# Editing a minibinder against a copper(I)-binding protein

Our target was a copper(I)-binding protein from Sphaerotilaceae.

Target sequence: MNKRHLLRTLSVALLATGALTTLPALAHGSRAGDVRIDHPYATPTPPGVRSGAVYFRALANTGKQLDRLLAAETPVAGKVEFHEMKMAGDIMKMRALPSIDLAPGQSIALRHGGELHIMLLDLRKPLQEGDRFPVTLTFERGGKEEVMVWVQKPRTATQDMDKNHGSHAGH

Starting binder: EEEEEEEEEAEEERERPEFLLFFNFYMLQELIKKIPKKKGKGGEKEPTLEDIKEAMRLIDAMIALLKSLKKLEEKEEQ

Folding the sequences together gives this model.
Amino acid sequence: MNKRHLLRTLSVALLATGALTTLPALAHGSRAGDVRIDHPYATPTPPGVRSGAVYFRALANTGKQLDRLLAAETPVAGKVEFHEMKMAGDIMKMRALPSIDLAPGQSIALRHGGELHIMLLDLRKPLQEGDRFPVTLTFERGGKEEVMVWVQKPRTATQDMDKNHGSHAGH
Amino acid sequence: EEEEEEEEEAEEERERPEFLLFFNFYMLQELIKKIPKKKGKGGEKEPTLEDIKEAMRLIDAMIALLKSLKKLEEKEEQ
């Protein structure tokens, strides 16, 4: 019969799966082909600092073929590089990467404290809380996708975005 | 309806304020590694004036980042 009958009896499951399959509009994400790009953000930089970083909650290859993030560009920086941070004992080591591979079905996080970073070099001006700037990501298979990066205020900017959804007084 | 538990997980995504300090230190290390050693003179490094200027910019950036971290510590004591 219909999958609608099953979903009616499993309304809790519908809520649990609504972000996966039955809610096609993930308002917070972008896509480059089969790669989902979730929540791009950056952190503020002090005056005199000419390097910054771009983060993502996730880069997820939802396809069946390998893809690679080959390059990134932005008007706010002279150069964008990919770096890998690893611990070797108690020593932190960083290494420049030519690309970031995304295996089929792989989801990686590019967050502060993570292993992979997208570094902005030769910043034209300091990144300030509340700033937004475009970054164009080039994927080998997914092509180019422009995302808007939000420079987050410490904790408050993240909480404000969550509060749009958690405002109980709005009803 | 259980969205408050997701907020607690989101706080783990807060910026580590010292990351850019470590990255600038890494850039300084890479700069030094790229300076060629002088042949026939015991292997001493031969930095150019541009290498020294770049090193000074990286050190200045690390000093600025340290000052920013100290300001955050002072606010926490208030």
């Amino acid at each position: 019969m219909n999958k609608r009958h099953l979903l009616r009896t499993l309304s809790v499951a519908l809520l649990a799966t609504g972000a996966l399959t039955t809610l096609p509009a993930l308002a917070h994400g972008s896509r480059a082909g089969d790669v989902r790009i979730d929540h791009p953000y950056a952190t503020p930089t002090p005056p005199g600092v000419r390097s910054g970083a771009v983060y993502f909650r996730a880069l997820a290859n939802t396809g069946k073929q390998l893809d690679r993030l080959l390059a990134a560009e932005t008007p706010v920086a002279g150069k964008v590089e990919f770096h890998e941070m690893k611990m070797a004992g108690d020593i932190m080591k960083m290494r420049a990467l030519p690309s970031i591979d995304l295996a089929p079905g792989q989801s990686i996080a590019l967050r502060h404290g993570g292993e992979l970073h997208i570094m902005l070099l030769d910043l034209r001006k300091p990144l300030q809380e509340g700033d937004r700037f475009p970054v164009t990501l080039t994927f080998e298979r997914g092509g180019k996708e422009e995302v808007m990066v939000w420079v987050q205020k410490p904790r408050t900017a993240t909480q404000d975005m969550d509060k749009n959804h958690g405002s109980h007084a709005g009803h | 309806e259980e969205e408050e538990e997701e907020e607690e997980e989101a706080e783990e995504e807060r910026e580590r304020p010292e990351f850019l300090l470590f990255f600038n230190f890494y850039m300084l290390q890479e700069l030094i590694k790229k300076i060629p050693k002088k042949k026939g003179k015991g292997g001493e490094k031969e930095p150019t004036l541009e290498d020294i200027k770049e090193a000074m910019r990286l050190i200045d950036a690390m000093i600025a980042l340290l000052k920013s971290l100290k300001k955050l510590e002072e606010k926490e004591e208030q």

Every structure and binding outcome here came from prediction, and nothing was measured.

## E13H and P17T

With E13H and P17T, the binder was expected to bind far more tightly. The starting design had no reliable pose, and neither new residue touched the target consistently, so contacts didn't explain the gain. Both edits lay in the first helix, where removing a proline may have steadied the backbone, though neither was tried alone. This mutant became the parent sequence, our best so far and the basis for further edits.

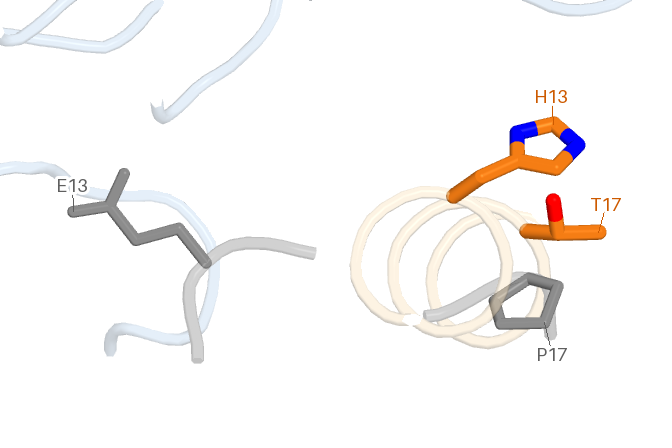
E13H and P17T, with the old binder overlaid on the new pose, old side chains gray and new ones orange; target residues would be blue, but none is near enough to draw. Here and below, any dashes link polar atoms that lie close in one sampled model; some don't hold up in repeat predictions, and the text doesn't count them.

## R16I and A61S

With R16I and A61S in place, affinity was predicted to increase. In the first helix, I16 kept the arginine's contacts with target H112 and P154 but lost target T43. In the second, A61 had rested against target V49, whereas S61 hydrogen-bonded to the backbone of target G48 and R50. Either a compact hydrophobic group or a well-placed hydroxyl could have helped, and both edits were carried forward.

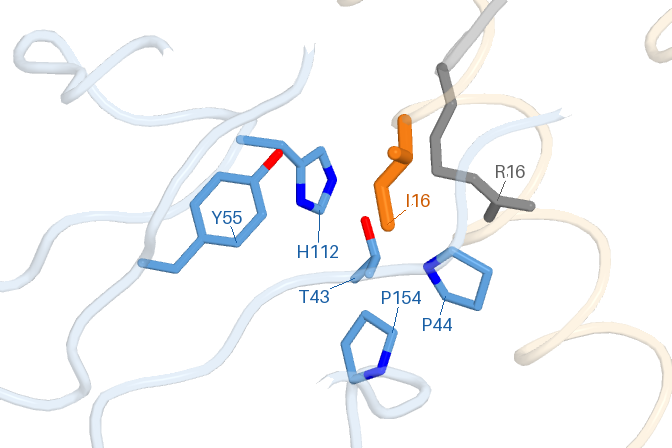
R16I among target T43, Y55, H112 and P154.

## F19Y

The predicted affinity conferred by F19Y trailed far behind that of the parent sequence. F19, in the first helix, had nestled against target M85, H117 and M119. Tyrosine traded target M85 for M94 and hydrogen-bonded to target H117, while binder F23 lost its own contact with target M94. This methionine-rich patch apparently accommodated a hydroxyl poorly, even one with a partner, so we kept F19.

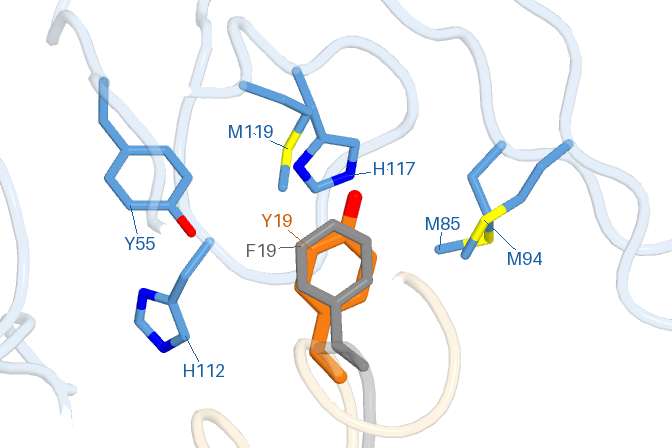
F19Y beside target M85, M94, H117 and M119.

## E8M, E30R and S68Y

With E8M, E30R and S68Y, the binder was expected to bind more tightly. Neither glutamate had held a steady contact. Now M8, in the N-terminal loop, lay against target Y41, T43 and Q152, and its backbone hydrogen-bonded to that of target K153 and R155. R30, in the first helix, formed a salt bridge with target E81, and Y68, in the second, leaned on target P46, which serine had only grazed.

The pose shifted, pairing the backbones of binder E6 and target K153 and giving binder E7 a salt bridge to target R155. Any of the edits might have contributed, and all three entered the parent sequence.

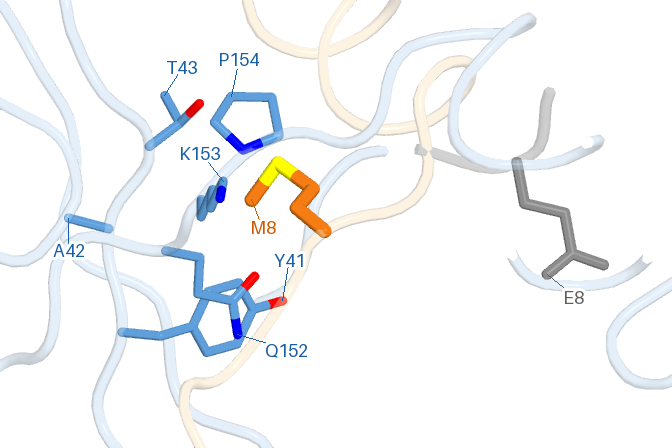
E8M near target Y41, T43, Q152 and K153, with the old binder overlaid on the new pose.

## E12D and R57I

After E12D and R57I, affinity was predicted to decrease. E12, in the first helix, had hydrogen-bonded to target Y41 and H112, but the shorter aspartate only brushed the histidine. In the second helix, I57 still touched target R50, without arginine's like charge. Any relief was seemingly outweighed as the pose shifted and the binder's N-terminal loop lost contacts. Neither edit was kept.

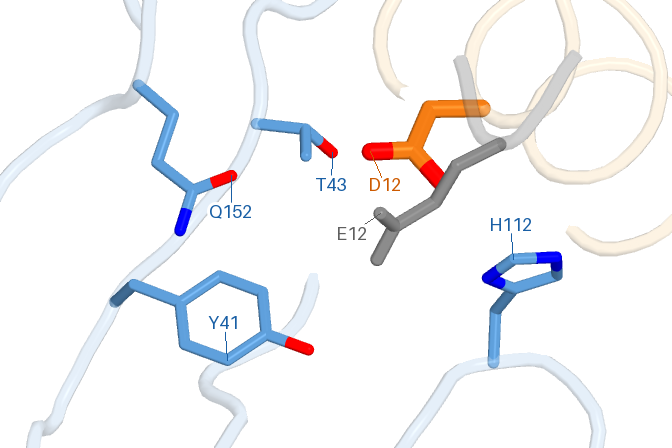
E12D with target Y41, T43, H112 and Q152.

## E12D, Y26F and K41E

The modelled affinity of the E12D, Y26F and K41E mutant fell short of the parent's. D12 again lost the glutamate's hydrogen bonds, this time settling against target P154 in a shifted pose. F26 kept tyrosine's contacts with target H83 and M94, and binder loop position 41 had no steady contact either way. That made the shortened acid the likeliest cause, though it wasn't isolated. The parent sequence stood.

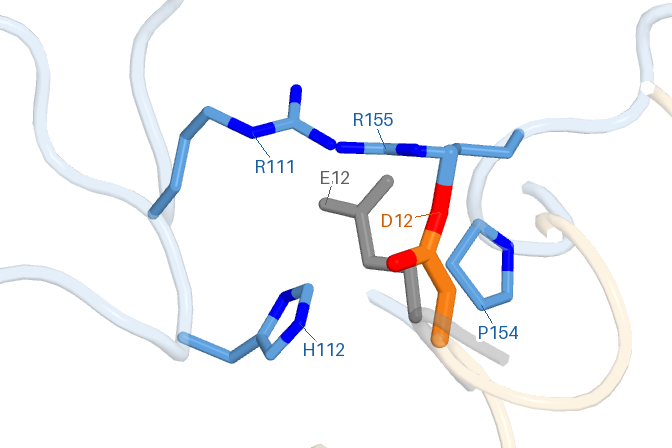
E12D near target H112, P154 and R155, with the old binder overlaid on the new pose.

## E7Q and S61I

With E7Q and S61I, the binder was expected to bind far less tightly. Neutral Q7 gave up the loop's salt bridge to target R155. I61 touched target V49 but had no hydroxyl to offer the backbone of target G48 and R50. So polar anchors vanished at separate sites, which may explain why the pose moved. Both edits were dropped.

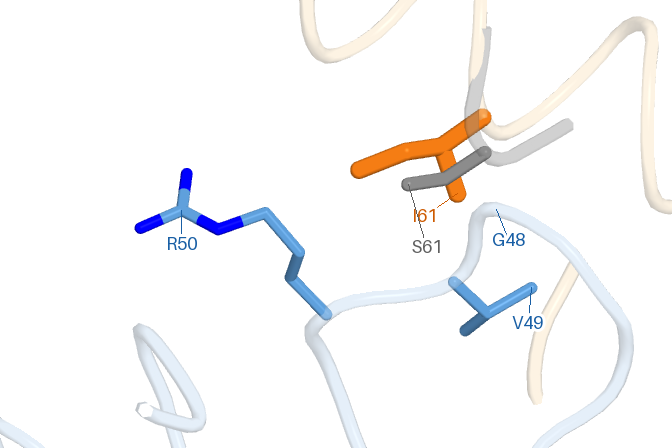
S61I beside target G48, V49 and R50.

## E3L, L20F and M27Y

Following E3L, L20F and M27Y, predicted affinity decreased sharply. Near the N-terminus, L3 lost the glutamate's contact with target W150. In the first helix, L20 had sat on target G52, and F20 also reached target P46, V49, S51 and M119, while Y27 stayed on target L121. The larger rings may have nudged the helix aside, since the pose shifted and loop contacts broke. We kept the parent sequence.

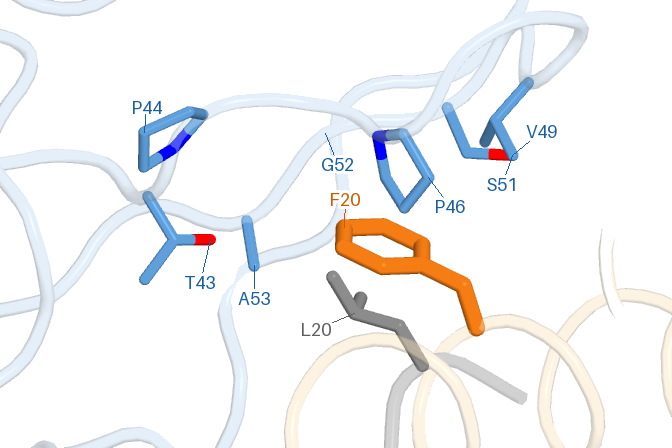
L20F among target P46, V49, S51 and G52.

## L20F and N24D

The computed affinity conferred by L20F and N24D trailed that of the parent sequence. F20 again spread beyond target G52. One helical turn along, D24 lost asparagine's hydrogen bond to target S51. The pose shifted, and binder E6, E7 and M8 each lost a contact, so broader local packing apparently didn't cover the losses elsewhere. Neither edit went forward.

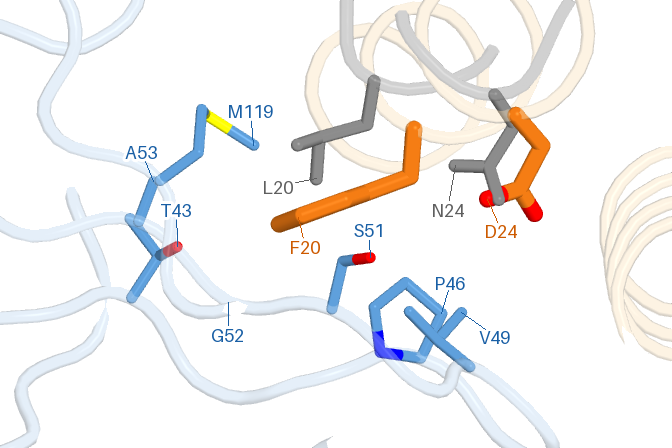
L20F and N24D near target P46, V49, S51 and G52.

## E7L and E15Y

With E7L and E15Y, the binder was expected to bind less tightly. Leucine could not maintain the salt bridge to target R155. In the first helix, Y15 lay against target H112 and G113 but lacked the glutamate's hydrogen bond to that histidine. Either lost polar interaction could have mattered, and the parent sequence stayed.

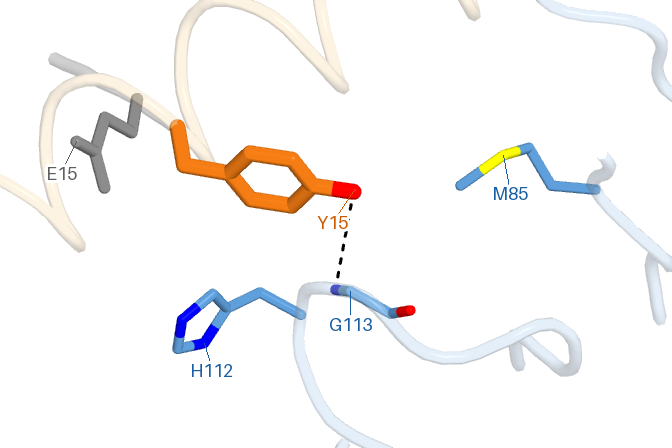
E15Y beside target M85, H112 and G113.

## F22Y and R57Y

In the case of F22Y and R57Y, affinity was predicted to fall steeply. F22, in the first helix, had touched target M92 and M94, whereas Y22 held only the former. Y57 removed a like-charge pairing with target R50 and hydrogen-bonded to its backbone, yet the pose shifted and loop contacts slipped. As with F19Y, a hydroxyl among methionines was a plausible cause. This mutant was set aside.

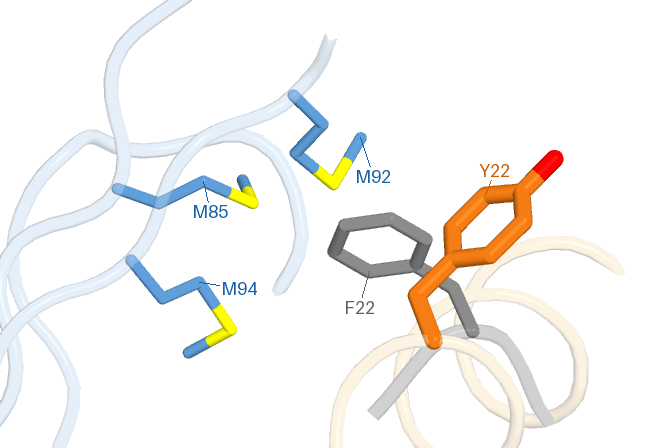
F22Y with target M85, M92 and M94.

## A10G, E12R and E76A

The predicted affinity conferred by A10G, E12R and E76A lagged behind the parent's. G10 lost contact with target T156, and A76, in the second helix, with target A157. R12 stretched along target H112, P154, R155 and T156 but made none of the glutamate's hydrogen bonds. Glycine may also have loosened the start of the first helix. None of these edits was kept.

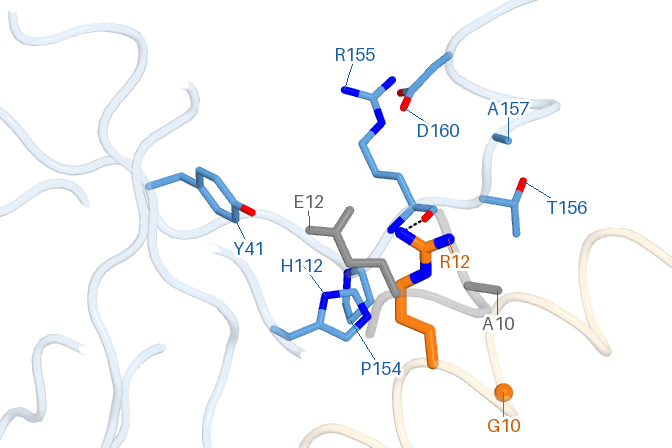
E12R and A10G near target Y41, H112, R155 and T156.

## M8D, R30V and S61Y

With M8D, R30V and S61Y, the binder was expected to bind much less tightly. D8 lost methionine's packing and backbone pairing, and V30 lost the salt bridge to target E81. The binder took a different pose altogether, with position 61 leaving target G48 and R50 for the surface around target M87, M92 and G113. Losing these anchors together was presumably too much, and we stayed with the parent sequence.

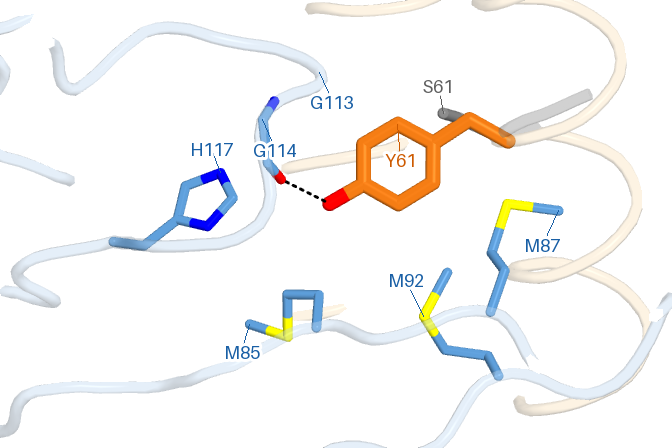
S61Y near target M87, M92, G113 and G114, with the old binder overlaid on the new pose.

## I16L and L20F

After I16L and L20F, computed affinity decreased. I16 had by now been resting against target T43, Y55 and H112, and leucine kept only the threonine. F20 added target S51, but the pose shifted and the loop's contacts rearranged. Altered branching or extra bulk could have spoiled the fit, and both edits were discarded.

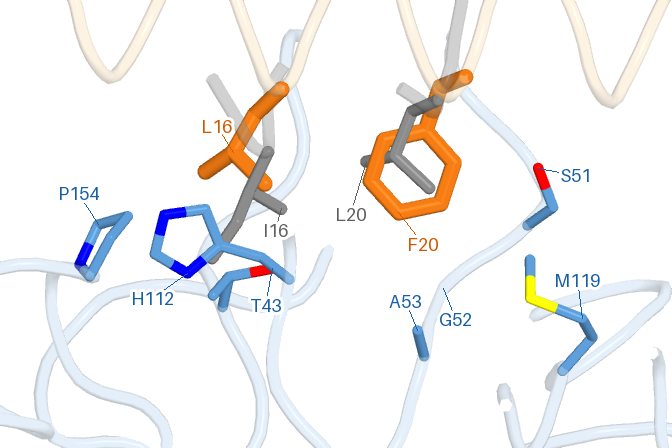
L20F and I16L among target T43, S51, G52 and H112.

## M8Y and F23Y

The modelled affinity conferred by M8Y and F23Y fell far below that of the parent sequence. Y8 left methionine's site for target T158, and the loop's backbone pairing went too. Y23, in the first helix, kept phenylalanine's contacts with target S51, H83, M94, M119 and L121, adding a hydrogen bond to the histidine. The displaced loop seemed the clearer problem, though burying a hydroxyl might also have been costly. The parent sequence held.

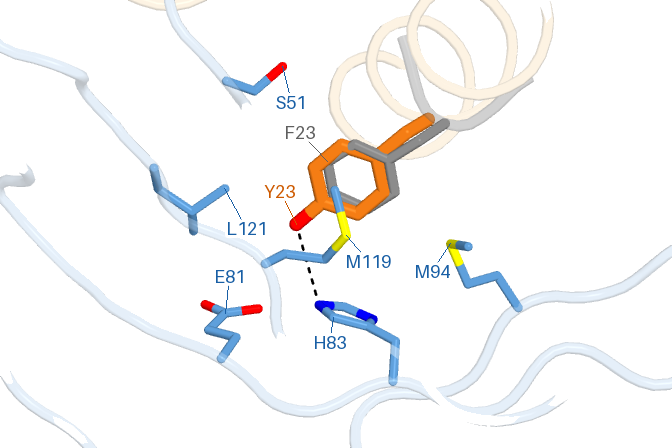
F23Y among target H83, M94, M119 and L121.

## E6D and M27W

With E6D and M27W, the binder was expected to bind far less tightly. E6 had hydrogen-bonded to target H39 and Q152 and paired with the backbone of target K153, while D6 made no lasting contact. W27 reached only target L121, as methionine had. Lost reach or added bulk may have driven the accompanying shift in pose, and neither edit was retained.

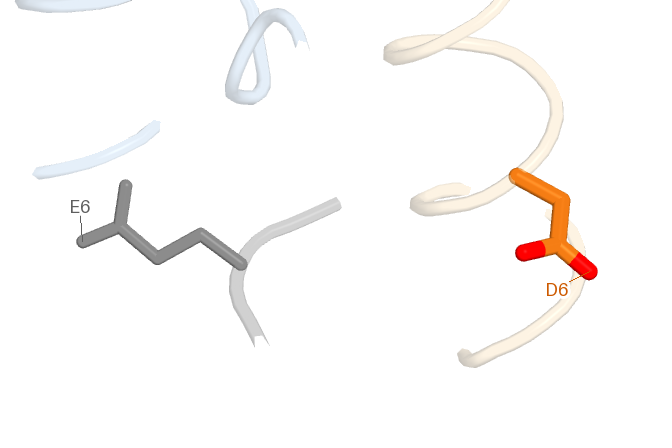
E6D, with the old binder overlaid on the new pose and no target residue near enough to draw.

## I16W and R57E

Given I16W and R57E, affinity was predicted to decrease. W16 kept isoleucine's partners, added target G52, A53 and P154, and hydrogen-bonded to the backbone of target P44. E57, despite its complementary charge, hardly reached target R50. The pose shifted and loop contacts were lost, perhaps to make room for tryptophan. Both edits were left behind.

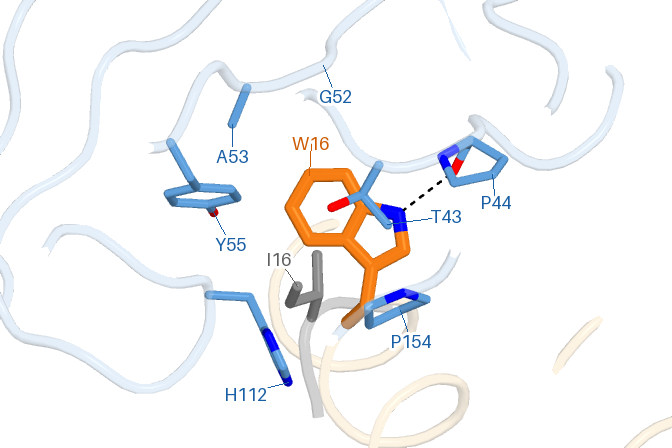
I16W among target T43, P44, G52, Y55 and H112.

## What the predictions favored

The best design carried E8M, E13H, R16I, P17T, E30R, A61S and S68Y. It had a confidently modelled interface and was predicted to bind far more tightly than the start.

Final binder: EEEEEEEMEAEEHREITEFLLFFNFYMLQRLIKKIPKKKGKGGEKEPTLEDIKEAMRLIDSMIALLKYLKKLEEKEEQ

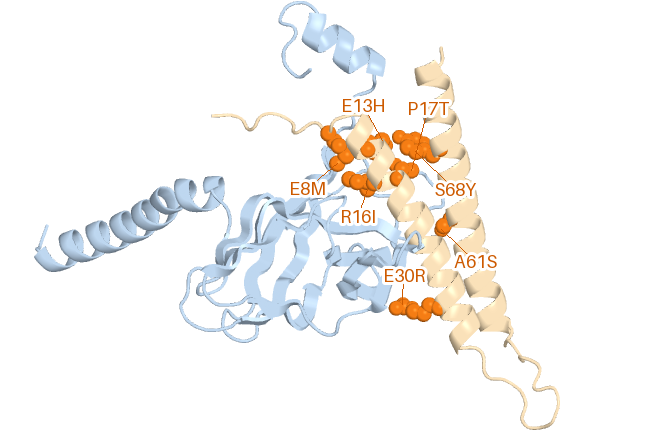
The final complex, with the target pale blue, the binder pale orange and side chains that differ from the start as orange spheres.

So what did this target want? The predictions favored a first helix presenting F19, F22, F23 and Y26 to the target's methionines and histidines, flanked by moderately sized hydrophobic side chains at I16, L20 and M27. Around that core sat polar partners: binder E12 and E15 for target H112, H13 for target T43, N24 for target S51, and positively charged R30 for target E81. On the second helix, the favored design offered the small hydroxyl of S61 to the target's backbone and laid L65 and Y68 against target P46.

The predictions also favored an N-terminal loop paired with the backbone of target K153 and R155, with long acidic side chains at binder E6 and E7 and a flexible hydrophobic one at M8. That loop repeatedly lost contacts in poorer mutants, even when the edits lay elsewhere.

They argued most directly against a hydroxyl at binder position 19. More tentatively, since those edits came in combination, they disfavored hydroxyls at 22 and 23, shorter acids at 6 and 12, loss of the charge at 7, large rings at 8, 16, 20 and 27, bulk at 61, and proline within the first helix. Extra contacts at one position did not raise predicted affinity when they came with the loss of the loop's anchors.